# Antibody variants against a DUF1878 family protein

The target is a DUF1878 family protein from Bacillaceae: MEAIHKRLDKIEFHMRLLAKMKEEGEYPFYRMVIEQGLTEEELIEVYKLCAEVNKKMHEQVEEGLLSRSSLLTHFVGMLNIKLDPLSTIRAIQAQEKLYQELMETLLKVSPYR

The starting antibody Fv, numbered sequentially along each chain: VH: QVQLQESGPGLVKPSETLSLTCTVSGFSVSKYLLHWVRQAPGKGLEWLGVILFEIATIYNTPFTSRLTISVDTSKNQFSLKLSSVTAADTAVYYCARQFKSTLDHWGQGTLVTVSS VL: EIVLTQSPDFQSVTPKEKVTITCRASQSVGSLLHWYQQKPDQSPKLLIKHASTLHSGIPSRFSGSGSGTDFTLTINSLEAEDAATYYCQQSENVPDTFGQGTKLEIK

The two are predicted to dock like this:
Amino acid sequence: MEAIHKRLDKIEFHMRLLAKMKEEGEYPFYRMVIEQGLTEEELIEVYKLCAEVNKKMHEQVEEGLLSRSSLLTHFVGMLNIKLDPLSTIRAIQAQEKLYQELMETLLKVSPYR
Amino acid sequence: QVQLQESGPGLVKPSETLSLTCTVSGFSVSKYLLHWVRQAPGKGLEWLGVILFEIATIYNTPFTSRLTISVDTSKNQFSLKLSSVTAADTAVYYCARQFKSTLDHWGQGTLVTVSS
Amino acid sequence: EIVLTQSPDFQSVTPKEKVTITCRASQSVGSLLHWYQQKPDQSPKLLIKHASTLHSGIPSRFSGSGSGTDFTLTINSLEAEDAATYYCQQSENVPDTFGQGTKLEIK
């Protein structure tokens, strides 16, 4: 990283996450964010992706056309390259109640062979 | 520089197995979703399937019983095997990389002819 | 599966004219609709991603619009090198599907 202020912004962000983890218990997804060096902007984009795919899932359910493979392909295909897909799905499932149903749905994918 | 290259026999006999390999450079096969697409002569593009590295392999419905897509991370390659081929499987076969839900890099394609 | 229907199938066009190609999906694909260009004996090349975002290195005369079921690829001021077959592709639902293609020729 060339710019010192960008490095400091990332450090300050990671320190905020560590403080939150210490006060509120286990946060396996925030641990991944720190370990893989995600910026705050990158984390926001991951949550935007969760929201988009979650909306898609609920729309599919309302229409009676649930396609778990389509949801998984969408999530994995758009996920930040720094994050391992299965580990991230499990970490978000464990940390974020809002997306627990979505992550359960993604894990149930039965591949055609 | 991101590159994909298909290789394999250009002629396959009916009822045999078509086998192709995609060799990639500039990225790891374990980090991207990888697709096979084919195009019969004079026809449009037909999606065959995608491999989600060590998570799932998803095939287009007509091919679920005949198609296998696999990855070899040590060689940085991924492969297609299509069993019990007929003349209808004659096509140019492309491998492609997905990034952000798009197929942003394609191989040059290889023509496979199924002829009795 | 989601069927993509392109219009027209074929168009012969004078250079510098504006060209419009449409793609209609049999059900909503949101913004997960992409456009590819394929010249004879070449592999497809990505032009437009996510309905309207120009792919890196693609000339600004290309643009895309639409969401849901109705999408448009526009070429402003057609050049001779734009003679090709154009395909839309959706990635909203597995299996991924392509439109039947639109062939553009130069008059």

All structures and binding effects here are computed predictions, so experiments might show something different.

## The light-chain loops and CDR-H2

Problem: After light-chain L to K at position 32 and E to N at position 92, does the antibody attach better than the starting design?

Solution: No, it is predicted to attach less well. Light-chain L32 rests against target H74, and light-chain E92 forms a salt bridge with target K56. The variant has no reliable pose. Losing the acid or adding a lysine near K56 could hurt, but the effects cannot be separated.

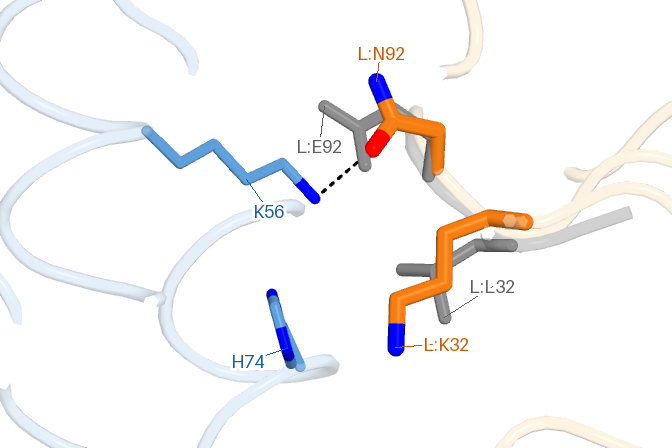
Light-chain L to K at position 32 and E to N at position 92 beside target K56 and H74, with old side chains gray, new ones orange and target residues blue. Each close-up shows one of several predicted models, with close polar atoms joined by dashes; some don't hold up in repeat predictions, and the text doesn't count them.

Problem: Does heavy-chain I to G at position 58 do anything to binding?

Solution: Yes, it greatly weakens predicted binding. Heavy-chain I58, in CDR-H2, lies against target S69, and the variant cannot be placed with confidence. Glycine removes the side chain and may also make the loop too flexible.

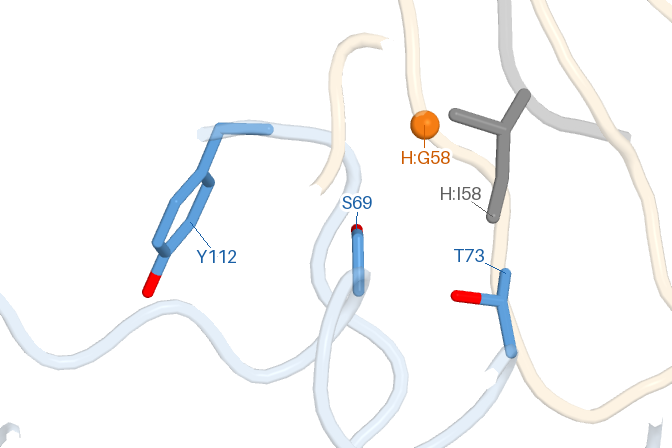
Heavy-chain I to G at position 58, with target S69, T73 and Y112.

Problem: Does light-chain L to E at position 32 improve affinity?

Solution: No, predicted affinity drops sharply, and the new contacts are uncertain. Both variants with a charge at this CDR-L1 position fare worse, suggesting that target H74 is better served by leucine's nonpolar surface.

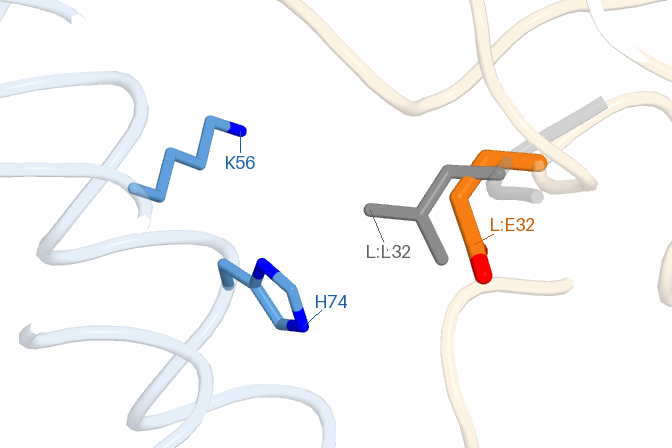
Light-chain L to E at position 32, with target K56 and H74.

Problem: Would heavy-chain L to V at position 52 and Y to V at position 59 tighten or loosen the grip?

Solution: Neither, by prediction, so the starting design stays. Heavy-chain L52 touches target L72 and V76, while the shorter valine reaches only V76. Heavy-chain position 59 loses a faint contact with target Y112, and light-chain V94 gains one with target S69. These small changes may balance out.

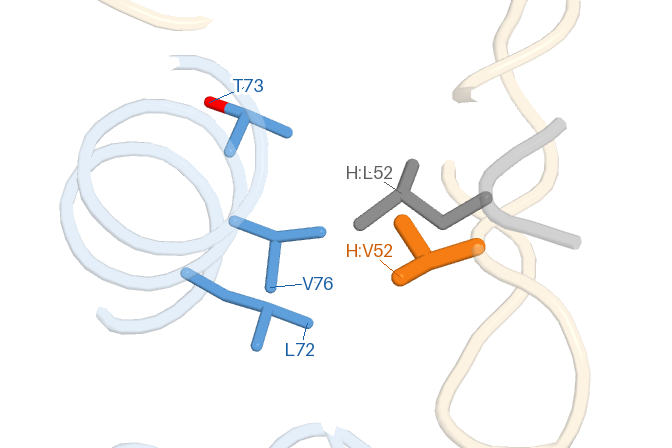
Heavy-chain L to V at position 52, with target L72, T73 and V76.

## In and around CDR-H1

Problem: With heavy-chain L to F at position 33, does the variant bind less or more avidly than the best design so far?

Solution: Far less avidly, as modelled. Heavy-chain L33 sits against V76 and G77 on a target helix. No dependable pose emerges with phenylalanine, whose rigid ring may be too large for such a close approach.

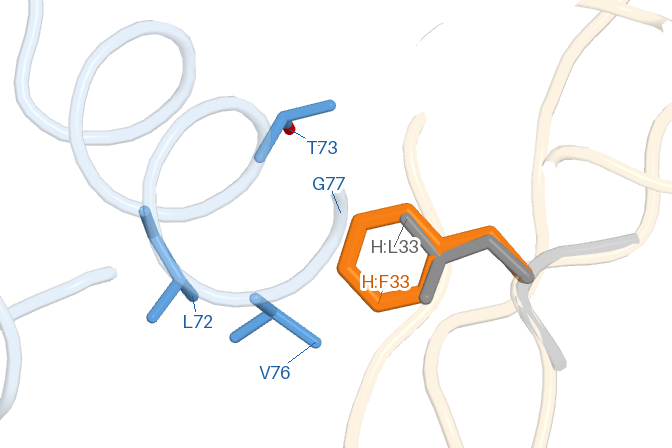
Heavy-chain L to F at position 33, laid onto the earlier design's pose, with target L72, T73, V76 and G77.

Problem: Does the antibody attach better when heavy-chain L to F at position 33 comes with heavy-chain F to Y at position 53?

Solution: No, it is expected to attach less well. Heavy-chain F53 has no stable target contact to begin with, and the leucine facing target V76 and G77 is again replaced. The loss is milder than with F33 alone, but without a trustworthy pose the contacts cannot explain why.

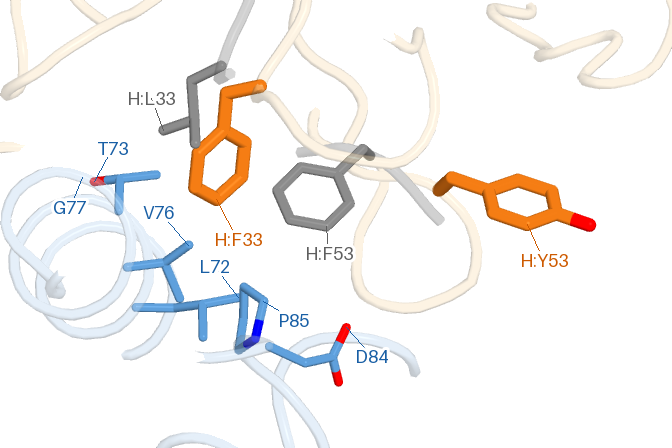
Heavy-chain L to F at position 33 and F to Y at position 53, with target V76, G77, D84 and P85.

Problem: Does heavy-chain K to W at position 31 affect binding at all?

Solution: Yes, computed binding is much weaker. Heavy-chain K31 only grazes target I81, and the variant's placement is uncertain. Tryptophan may be too bulky here, though so faint a contact does not explain so large a loss.

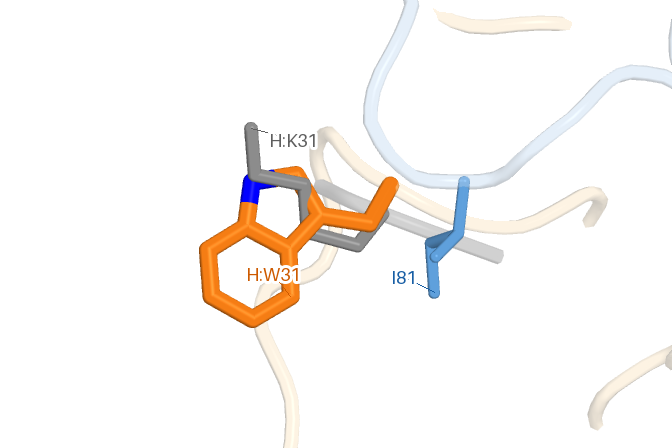
Heavy-chain K to W at position 31, with target I81.

## CDR-L3 and the heavy-chain loops

Problem: Does light-chain V to L at position 94 improve affinity for the target?

Solution: No, predicted affinity falls steeply. The backbone of light-chain V94 hydrogen-bonds to target S70, and the leucine variant finds no convincing pose. A longer side chain may push CDR-L3 out of bonding range.

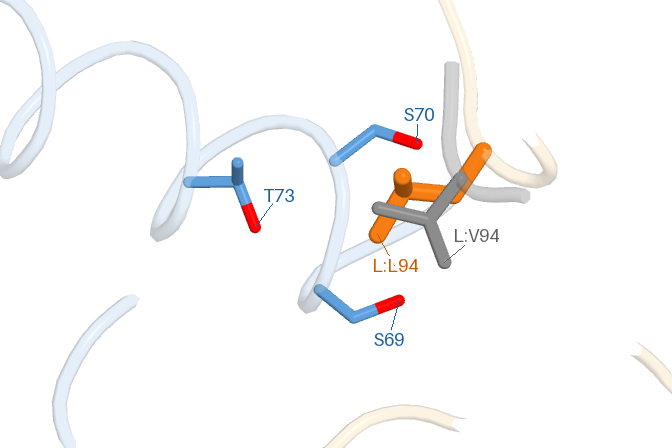
Light-chain V to L at position 94, with target S69, S70 and T73.

Problem: Would heavy-chain L to Y at position 33 and F to A at position 53 tighten or loosen the grip?

Solution: They loosen the modelled grip greatly, and the starting design remains the best design so far. The new contacts are unresolved. Another ring facing target V76 and G77 is the likelier cause, since heavy-chain F53 has no lasting contact, but the alanine may contribute.

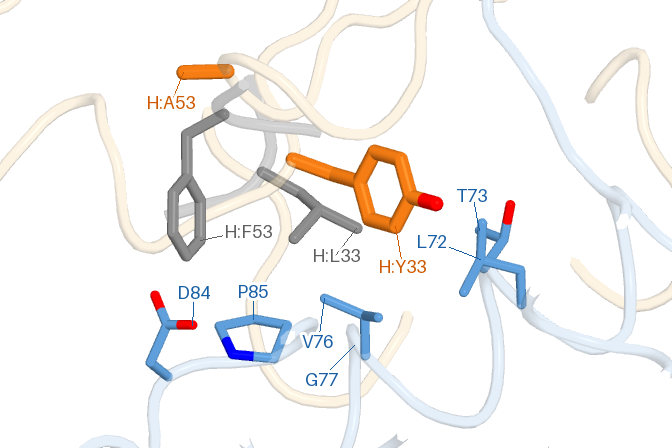
Heavy-chain L to Y at position 33 and F to A at position 53, with target V76, G77, D84 and P85.

Problem: With heavy-chain E to N at position 54 and light-chain N to L at position 93, does the variant bind less or more avidly?

Solution: More avidly, by prediction, and both mutations carry forward. Heavy-chain E54 only brushes target L86, whereas N54 makes a backbone hydrogen bond to target Y112. Light-chain position 93 stays in faint contact with target Q60 and S70, trading K56 for S67.

Elsewhere, heavy-chain L33 gains target T73, heavy-chain K100 loses its hydrogen bonds to target G77 and M78, and light-chain H50 leaves M78. The new bond may outweigh those losses, but neither mutation is tested alone.

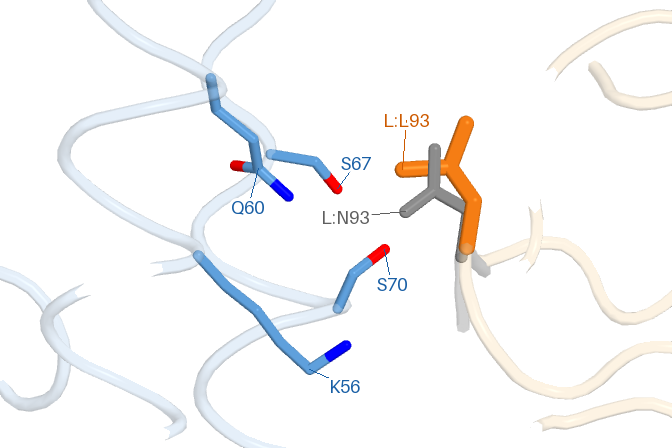
Light-chain N to L at position 93, with target K56, Q60, S67 and S70.

Problem: After light-chain D to Y at position 96, does the antibody attach better than before?

Solution: Yes, it is predicted to attach better, and this becomes the best design so far. The aspartate has no consistent target partner, while tyrosine reaches target T73. Covering that part of the helix with a ring probably more than repays heavy-chain I55's lost contact with target V76.

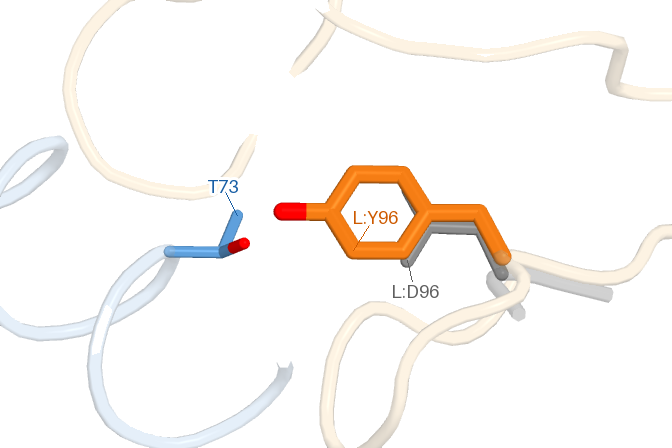
Light-chain D to Y at position 96, with target T73.

Problem: Do heavy-chain T to A at position 57 and light-chain Y to A at position 96 do anything to binding?

Solution: Yes, they weaken computed binding severely. Heavy-chain T57 skims target S110, P111 and Y112, and alanine settles against Y112. However, light-chain A96 cannot reach target T73, and heavy-chain I55 loses target L72. The preceding variant points to the missing tyrosine as the likely cause, though position 57 may share the blame.

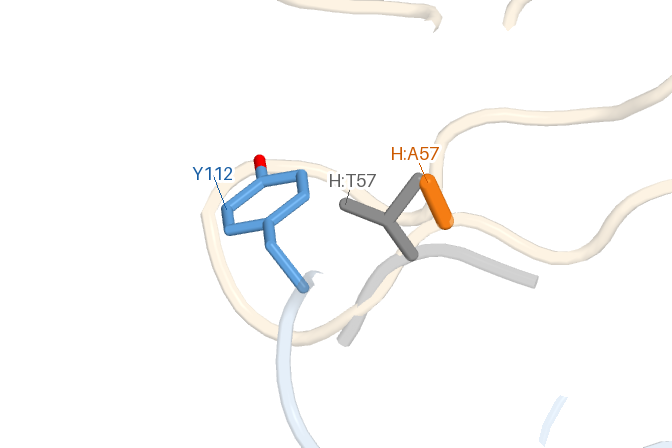
Heavy-chain T to A at position 57, with target Y112.

Problem: Do heavy-chain L to Y at position 52 and light-chain V to D at position 94 improve affinity?

Solution: No, expected affinity drops a long way. Heavy-chain L52 meets target L72 and V76, while light-chain V94 now lies against target S69, S70 and T73 and keeps its backbone bond. The variant cannot be positioned reliably. Crowding by tyrosine, burial of aspartate's charge, or both could be responsible.

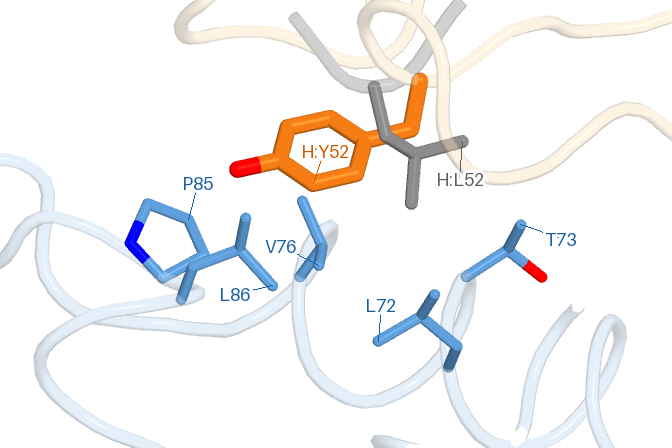
Heavy-chain L to Y at position 52, with target L72, T73, V76, P85 and L86.

Problem: Would heavy-chain L to E at position 33 tighten or loosen the grip?

Solution: It loosens the predicted grip greatly. Glutamate keeps leucine's contact with target V76 but loses G77, and heavy-chain L52 slips off V76. Heavy-chain K100 regains its backbone bond to target G77 and light-chain H50 returns to target M78, without rescuing the variant. A charge against this nonpolar patch is probably costly.

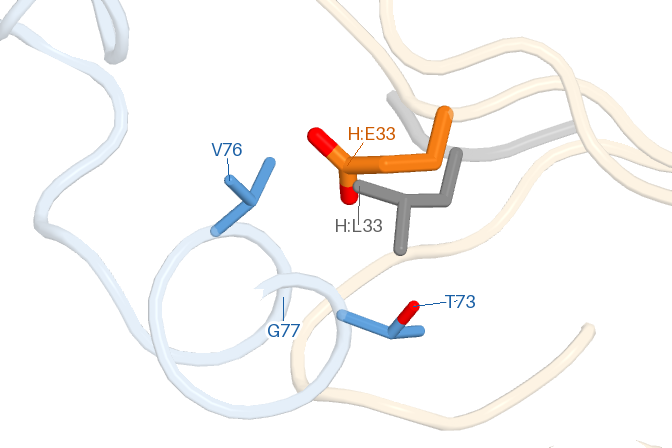
Heavy-chain L to E at position 33, with target T73, V76 and G77.

Problem: With light-chain L to Y at position 93, does the variant bind less or more avidly than the best design so far?

Solution: Less avidly, as computed, so leucine stays. In the current design it rests on target S70, whereas tyrosine leans on target Q60. The exchange suggests that staying close to S70 is worth more.

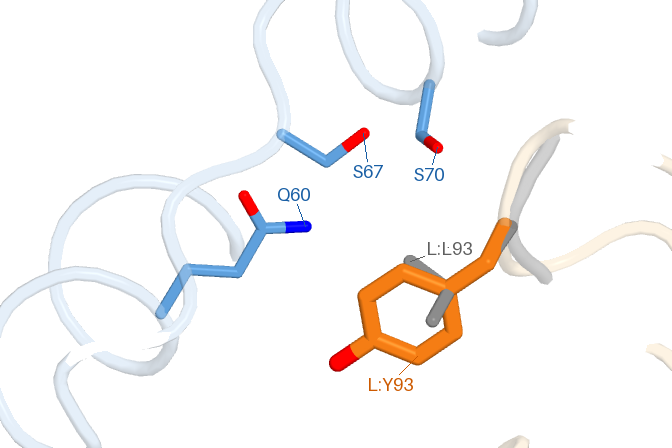
Light-chain L to Y at position 93, with target Q60, S67 and S70.

## CDR-H2 and CDR-H3

Problem: After heavy-chain F to R at position 53, does the antibody attach better?

Solution: Yes, it is modelled to attach better, and the mutation is kept. Phenylalanine has no regular contact here. Arginine lies along target V76 and P85, hydrogen-bonds to the backbone of target L83, and bonds through its own backbone to target Y112. Its long stem and polar tip seem to suit a nonpolar surface bordered by exposed backbone.

Heavy-chain N54 also gains a hydrogen bond to target D84, and the backbones of light-chain S91 and E92 bond to target H74, although heavy-chain L52 loses target V76.

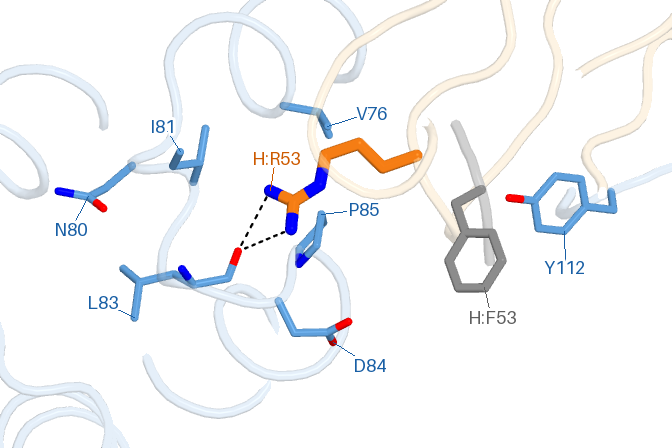
Heavy-chain F to R at position 53, with target V76, L83, D84, P85 and Y112.

Problem: Does heavy-chain K to E at position 100 change binding at all?

Solution: Not really: it is predicted to be neutral, and lysine stays. Both residues rest against target M78, which suggests that this CDR-H3 contact depends more on the side chain's carbon stem than on its charge.

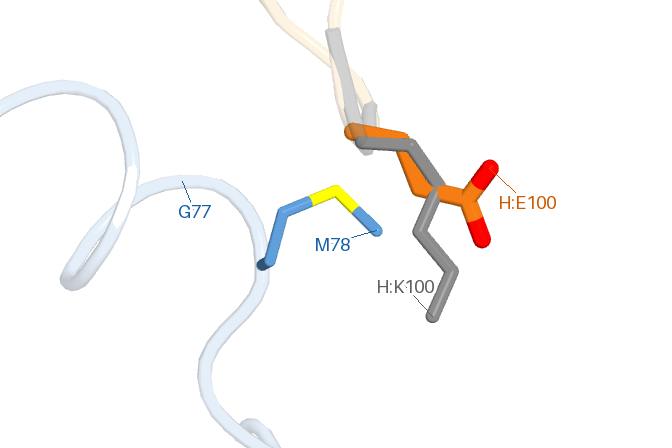
Heavy-chain K to E at position 100, with target G77 and M78.

## The whole interface

The best design overall carries heavy-chain F to R at position 53 and E to N at position 54, plus light-chain N to L at position 93 and D to Y at position 96. It is predicted to bind far better than the start, with a confidently modelled interface.

Its sequence: VH: QVQLQESGPGLVKPSETLSLTCTVSGFSVSKYLLHWVRQAPGKGLEWLGVILRNIATIYNTPFTSRLTISVDTSKNQFSLKLSSVTAADTAVYYCARQFKSTLDHWGQGTLVTVSS VL: EIVLTQSPDFQSVTPKEKVTITCRASQSVGSLLHWYQQKPDQSPKLLIKHASTLHSGIPSRFSGSGSGTDFTLTINSLEAEDAATYYCQQSELVPYTFGQGTKLEIK

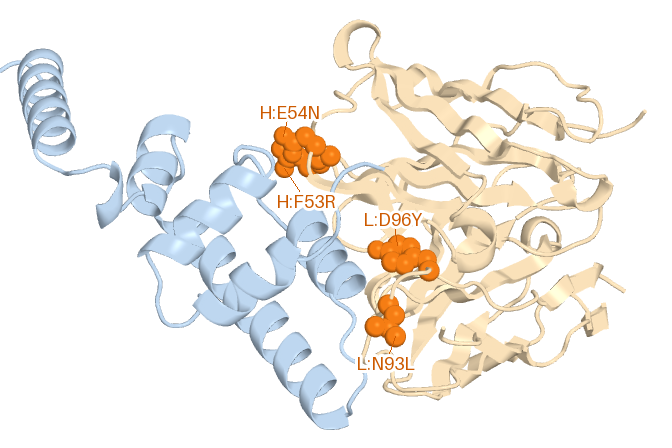
The final complex, with the target pale blue, the antibody pale orange and side chains that differ from the start as orange spheres.

Along the target helix from S69 to M78, the predictions favor closely fitting, largely nonpolar side chains. These are heavy-chain L33 against V76 and G77, heavy-chain I58 against S69, light-chain L93 and V94 around S70, and light-chain Y96 over T73. They also favor keeping light-chain L32. Light-chain E92 retains its salt bridge to target K56, though its value is never isolated.

Around target L83 to P85 and Y112, they favor hydrogen bonding from CDR-H2, through heavy-chain R53 and, less certainly, N54. Heavy-chain position 100 accepts either lysine or glutamate, and heavy-chain positions 52 and 59 tolerate valine together.

The predictions disfavor a ring or an acid at heavy-chain 33, tryptophan at heavy-chain 31 and glycine at heavy-chain 58. On the light chain, they argue against an acid at 32, tyrosine at 93, leucine at 94 and giving up the ring at 96.